A tyrosine sits amid the strands that form this site on large ribosomal subunit protein uL18, with nonpolar side chains nearby and charged ones around the rim. A 64-residue helical minibinder lies across it. Every structure and binding outcome here is a model's prediction, not a measurement.

Target sequence: MISKPDKNKTRQRRHARVRGKISGTSERPRLNIFRSNKNIYAQLIDDVAGVTLASASTLDKDIKDPENKTAASAQVGALIAKRAVADGHKVVVFDRGGYLYHGRVAALAEAARENGLEF

Starting binder: QEEFSEGLSAELAEGYAEMILRFAQDANRSYEDTARQIMRENPQYTENDRRILVRMAERMAAQQ

The predicted pose of the binder on its target:
């Protein structure tokens, strides 16, 4: 059986290399993202405790009629930042999940900074 | 016959199953624990919704 190359496995290999350099803690949790064709998802991770401290995505009912996917991603960034700040987190380590830093990923990150996260 | 609650469309359910799968993988957590965390932030969904979503995530994982 022959199958096409799996682009997600290529992204996962890149992500594994980054993960060798970064890790989240309760004092500086890891802001991780995953981007699909339809959605973008973010979670704030304490890798020591093995828990997700906060999350947000384009699935949230709090996302308000975004103009486009970039605007939706900015709203996700604002939402994860507000949830994180409410939970007492401010300084985080950004983990872009093996994606390039532009477009939807950049919009999410910029909005998170604007709403109180430092990274 | 298992059905999602009224507010959880098939499209939303697919998105949540994807979220469970990817969050669990990236945080090195079980699908069950991940789903419970997500549902805590979405109290409009039921325990039955959570169970079905976990099964969907497990099926997605098996296809990788």
């Amino acid at each position: 059986m022959i199958s096409k190359p799996d682009k997600n496995k290529t992204r996962q290999r890149r992500h594994a290399r980054v993960r060798g350099k970064i890790s989240g803690t309760s004092e500086r949790p890891r802001l991780n993202i995953f981007r699909s064709n339809k959605n973008i998802y973010a979670q704030l991770i304490d890798d020591v405790a093995g828990v997700t401290l906060a999350s947000a995505s384009t699935l949230d009912k709090d996302i308000k009629d975004p103009e486009n996917k970039t605007a939706a991603s900015a709203q996700v960034g604002a939402l994860i930042a507000k949830r994180a700040v409410a939970d007492g987190h401010k300084v985080v380590v950004f983990d872009r999940g093996g994606y390039l830093y532009h477009g939807r990923v950049a919009a999410l990150a910029e909005a998170a900074r604007e709403n109180g996260l430092e990274f | 016959q298992e059905e999602f609650s009224e507010g959880l469309s098939a499209e939303l359910a697919e998105g949540y199953a994807e979220m469970i799968l990817r969050f669990a993988q990236d945080a090195n957590r079980s699908y069950e624990d991940t789903a419970r965390q997500i549902m805590r932030e979405n109290p409009q969904y039921t325990e039955n919704d959570r169970r079905i979503l976990v099964r969907m995530a497990e099926r997605m994982a098996a296809q990788q």

## Step 1: Positions 18 and 23

Problem: What do Glu18Asp and Phe23Tyr do in the binder's first helix?

Solution: They are predicted to weaken binding greatly. The shorter Asp18 still hydrogen-bonds to target Tyr41 but loses Phe34 and Ser36. Tyr23 gains a hydrogen bond to the target's Ala42 backbone and leaves Ser55. Either replacement could be responsible.

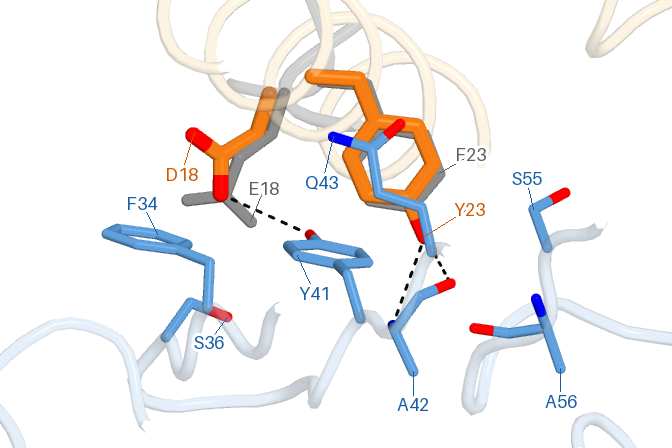
Glu18Asp and Phe23Tyr, old side chains gray and new orange, with target residues including Phe34, Tyr41 and Ala42 in blue. Here and below, any dashes link polar atoms that lie close in one sampled model; a bond that most other predictions lack is treated as absent in the text.

## Step 2: Positions 19 and 44

Problem: How does the starting binder fare with Met19Gln in the first helix and Gln44Met in a loop?

Solution: It is predicted to bind worse. Gln19 trades packing against target Ser57 for a hydrogen bond, while Met44 settles against target Lys61. Position 19 may prefer a nonpolar side chain.

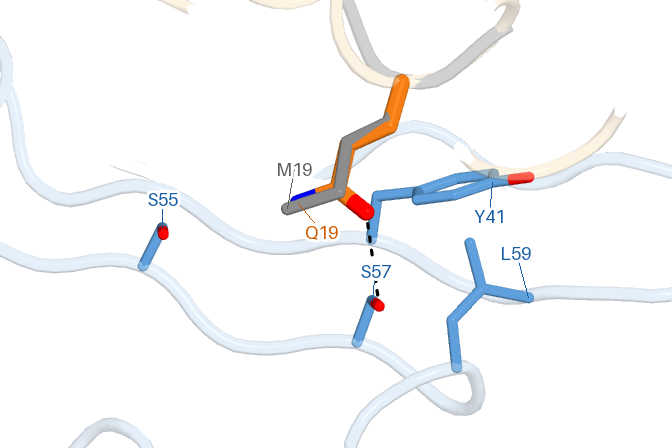
Met19Gln beside target Tyr41, Ser57 and Leu59.

## Step 3: Positions 18 and 23

Problem: What if the binder takes Glu18Ala with Phe23Tyr?

Solution: The result is far inferior by the score. The binder cannot be placed reliably, so no contacts explain the loss.

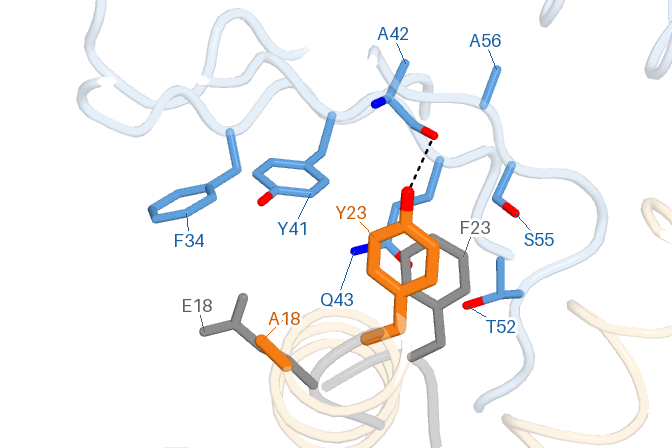
Glu18Ala and Phe23Tyr near target Phe34, Tyr41 and Gln43.

## Step 4: Positions 16 and 22

Problem: Do Tyr16Gln and Arg22Tyr, both in the first helix, make a difference?

Solution: Predicted binding is about the same, and the starting design stays. Each position keeps its target partner, Leu59 and Phe34 respectively.

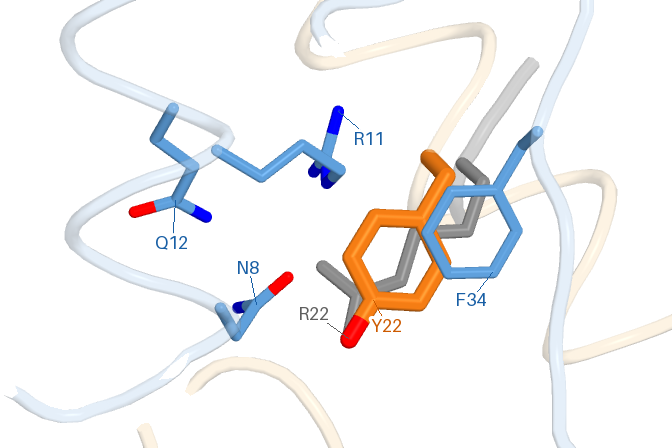
Arg22Tyr with target Arg11, Gln12 and Phe34.

## Step 5: Position 22

Problem: What does Arg22Leu alone do to the binder?

Solution: It is predicted to strengthen binding, giving the best design so far. Arginine lies against target Phe34, whereas leucine touches both Phe34 and Tyr41. A compact hydrocarbon probably suits these rings better than a long, charged chain. Binder Phe23 and Asp26 also gain contact with Phe34, though binder Glu18 loses it.

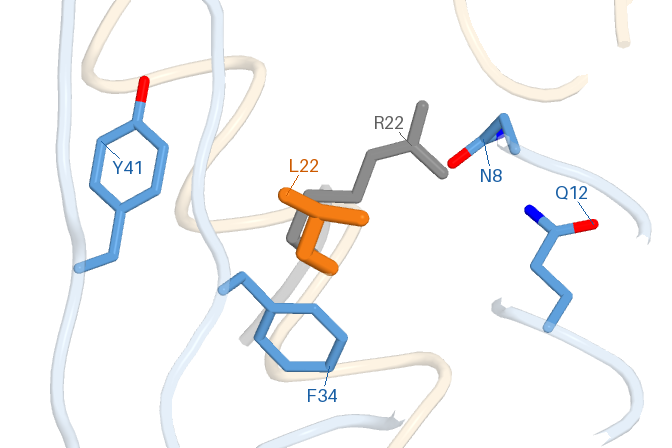
Arg22Leu beside target Phe34 and Tyr41.

## Step 6: Positions 26 and 40

Problem: With Leu22 kept, what follows from Asp26Gly in the first helix and Arg40Val in the second?

Solution: Predicted binding hardly moves, and neither is kept. Gly26 gives up salt bridges to target Arg19 and Arg30, and Val40 loses a hydrogen bond to the target's Thr52 backbone. Relief from repulsion by target Asp47 and Asp95 may compensate.

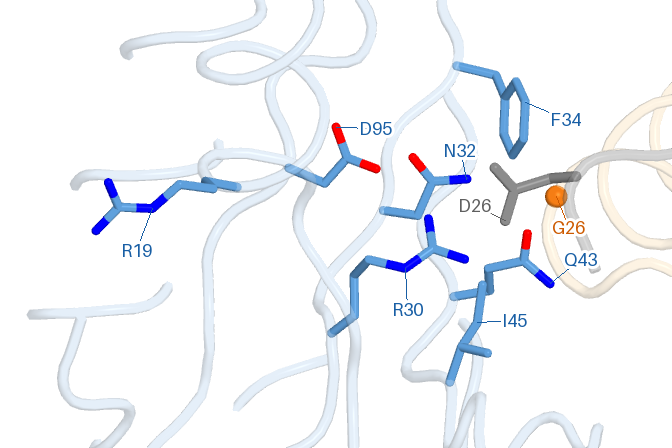
Asp26Gly among target Arg19, Arg30 and Asp95.

## Step 7: Positions 16 and 29

Problem: How does the binder respond to Tyr16Phe with the loop replacement Arg29Gln?

Solution: This pair is superior by the score and carries forward. Phe16 rests on target Leu59 as tyrosine does. Gln29 loses a hydrogen bond to target Gly50 but fits against Gly50 and Val51, and adds a bond to the Thr52 backbone. That closer fit may explain the gain, although neither replacement is tested alone.

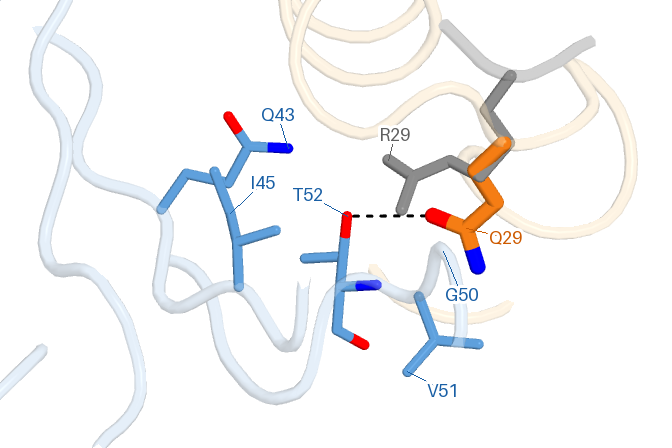
Arg29Gln alongside target Gly50, Val51 and Thr52.

## Step 8: Positions 12 and 27

Problem: What happens when Leu12Phe and Ala27Gln enlarge two first-helix side chains?

Solution: Binding is predicted to weaken sharply. Phe12 makes fuller contact with target Leu59, and Gln27 hydrogen-bonds to target Gln43 and Thr52. However, binder Phe23 loses its backbone bond to Gln43 and its contact with target Ser55, suggesting that added bulk shifts the helix.

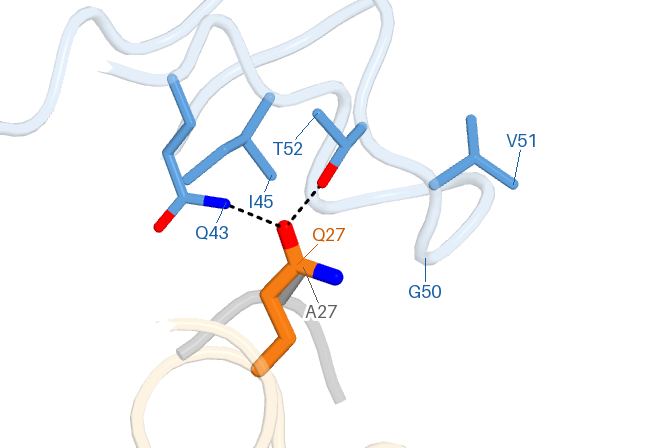
Ala27Gln near target Gln43, Ile45 and Thr52.

## Step 9: Positions 18 and 23

Problem: Where do Glu18Gly and Phe23Met leave the binder?

Solution: It is predicted to bind far worse, and its placement is too uncertain to read contacts from. Glycine may loosen the helix, and methionine may substitute poorly for a flat ring.

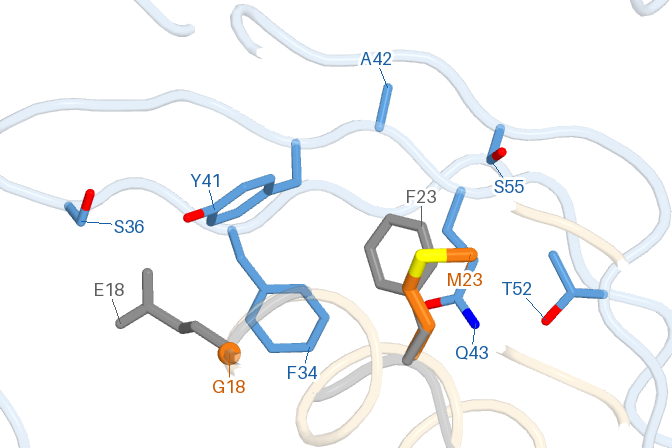
Glu18Gly and Phe23Met, overlaid on the earlier design's pose, with target Phe34, Tyr41 and Gln43.

## Step 10: Positions 16 and 41

Problem: What comes of Phe16Leu with Glu41Ala in the binder's second helix?

Solution: The variant is much inferior by the score. Leu16 still meets target Leu59, but Ala41 loses the salt bridge to target Arg83 and only grazes it. The two effects cannot be separated.

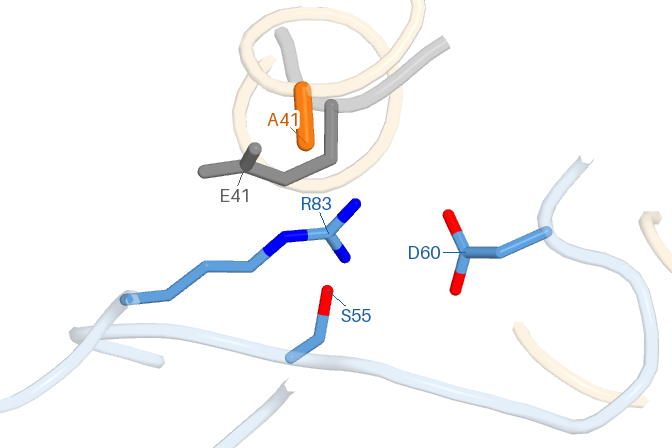
Binder Glu41Ala near target Ser55 and Arg83.

## Step 11: Positions 11 and 28

Problem: How do Glu11Trp in the first helix and Asn28Tyr in the loop perform?

Solution: They are predicted to weaken binding. Trp11 forfeits the salt bridge to target Lys38, while position 28 only brushes target Gly50 before and after. The lost charge pair seems the likelier cause.

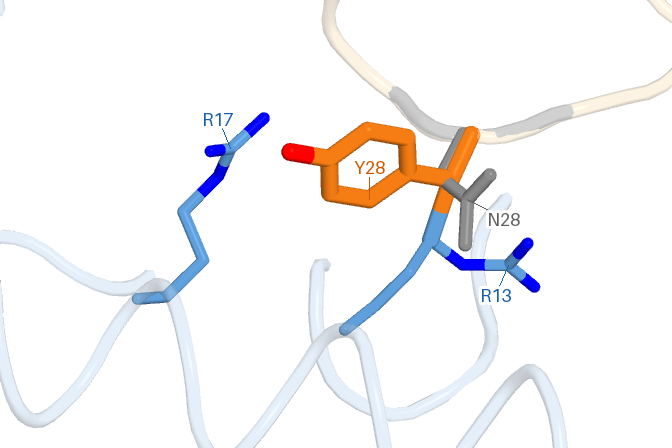
Asn28Tyr, with the old binder overlaid on the new pose, near target Arg13 and Arg17.

## Step 12: Positions 14 and 26

Problem: What does exchanging first-helix acids, Glu14Asp and Asp26Glu, do?

Solution: The variant is predicted to bind better and becomes the best design so far. Position 14 has no lasting target contact either way. Glu26 keeps the salt bridge to target Arg30 and extends its packing from Phe34 to Arg30, Asn32 and Ile45. Its extra methylene plausibly supplies the gain, although target Asp95 remains close.

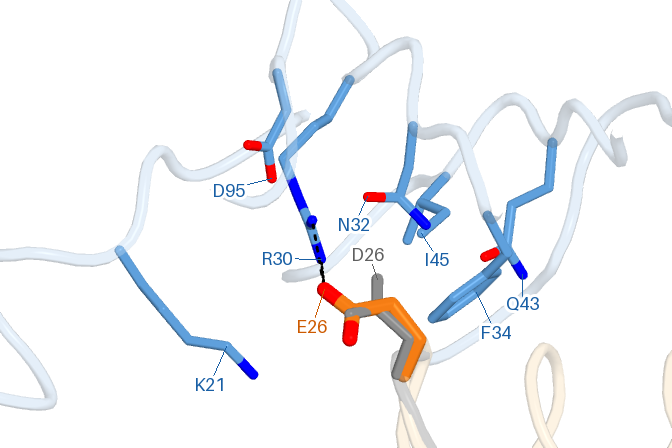
Asp26Glu among target Arg30, Asn32, Phe34 and Ile45.

## Step 13: Positions 27 and 37

Problem: What about Ala27Gln with Gln37Met in the binder's second helix?

Solution: By the score, this is far inferior. Gln27 gains hydrogen bonds to target Gln43 and Thr52, but binder Phe23 again loses its backbone bond, and Glu26 loses some packing. Crowding is plausible, though Met37 also gives up target Ala54 and Ser55.

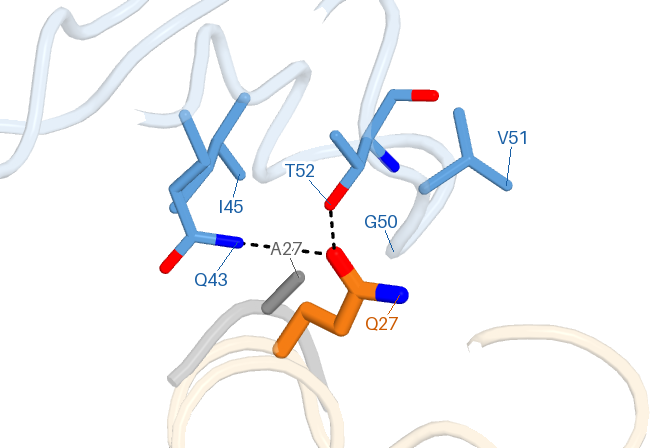
Ala27Gln beside target Gln43, Val51 and Thr52.

## Step 14: Positions 23 and 41

Problem: How does the binder fare with Phe23Tyr and Glu41Leu?

Solution: It is predicted to bind much worse. Tyr23 keeps the ring's contacts and adds hydrogen bonds to the target backbone at Ala42 and Ala56. Leu41 touches target Arg83 without a salt bridge. Burying the hydroxyl may cost more than its bonds repay, but this pairing cannot establish that.

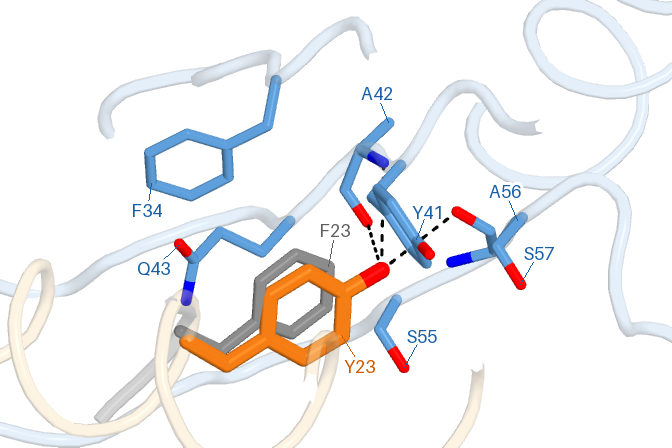
Phe23Tyr with target Tyr41, Ala42 and Ala56.

## Step 15: Position 41

Problem: What does binder Glu41Tyr do by itself?

Solution: It is about level by the score, so glutamate stays. The ring lies against target Ala54, Ser55 and Arg83, and this broader packing may offset the lost salt bridge.

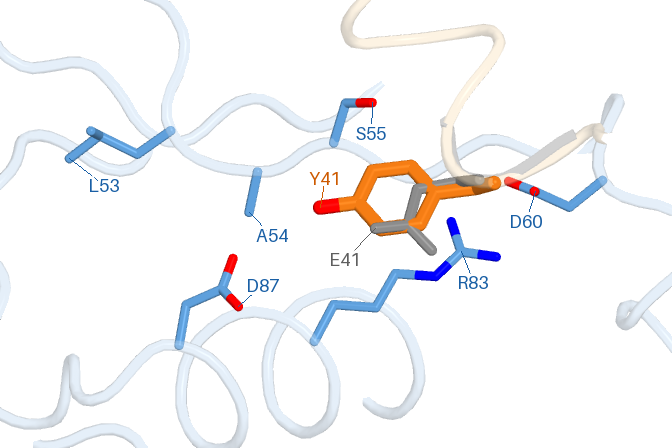
Binder Glu41Tyr against target Ala54, Ser55 and Arg83.

## Step 16: Positions 16 and 18

Problem: What results from Phe16Leu and Glu18Ile in the first helix?

Solution: They are predicted to weaken binding greatly. Leu16 retains target Leu59, but Ile18 loses both the hydrogen bond and the packing with target Tyr41. That loss may matter most, although Leu16 also features in the drop at step 10.

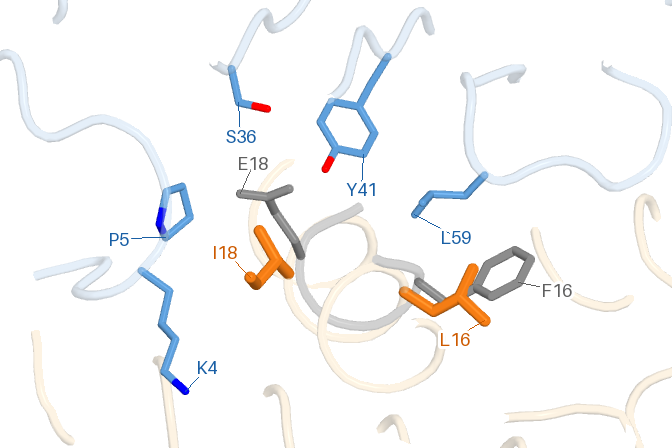
Phe16Leu and Glu18Ile near target Ser36, Tyr41 and Leu59.

## What the target wants

The best design overall carries Glu14Asp, Tyr16Phe, Arg22Leu, Asp26Glu and Arg29Gln, and is predicted to bind far better than the start, with a confidently modelled interface.

Final binder: QEEFSEGLSAELADGFAEMILLFAQEANQSYEDTARQIMRENPQYTENDRRILVRMAERMAAQQ

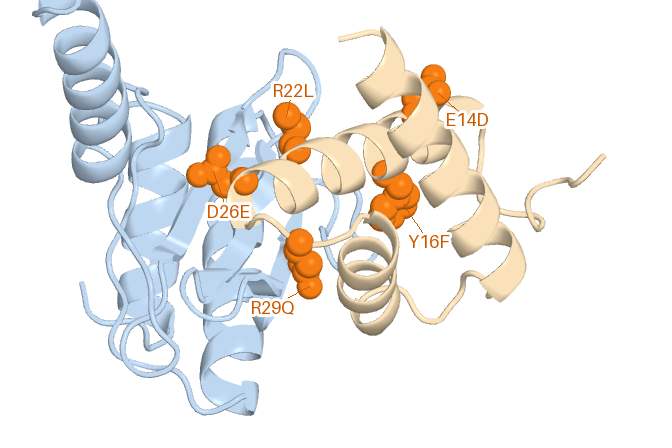
The final complex, target pale blue and binder pale orange, with side chains that differ from the start as orange spheres.

The predictions favor a nonpolar center of binder Met19, Leu22 and Phe23 over target Phe34 and Tyr41, with binder Glu18 hydrogen-bonding to that tyrosine and a small Ala27 against target Ile45. Around it, they favor binder Phe16 on target Leu59, binder Gln29 bonding to target Thr52, and glutamates at binder positions 11, 26 and 41 facing target Lys38, Arg30 and Arg83. Tyrosine serves about equally at binder position 41.

They disfavor replacing binder Glu18 or Phe23, and placing glutamine at 27 or leucine at 16, though each warning rests on paired replacements. Extra hydrogen bonds alone do not ensure better predicted binding, especially when the existing fit is disturbed.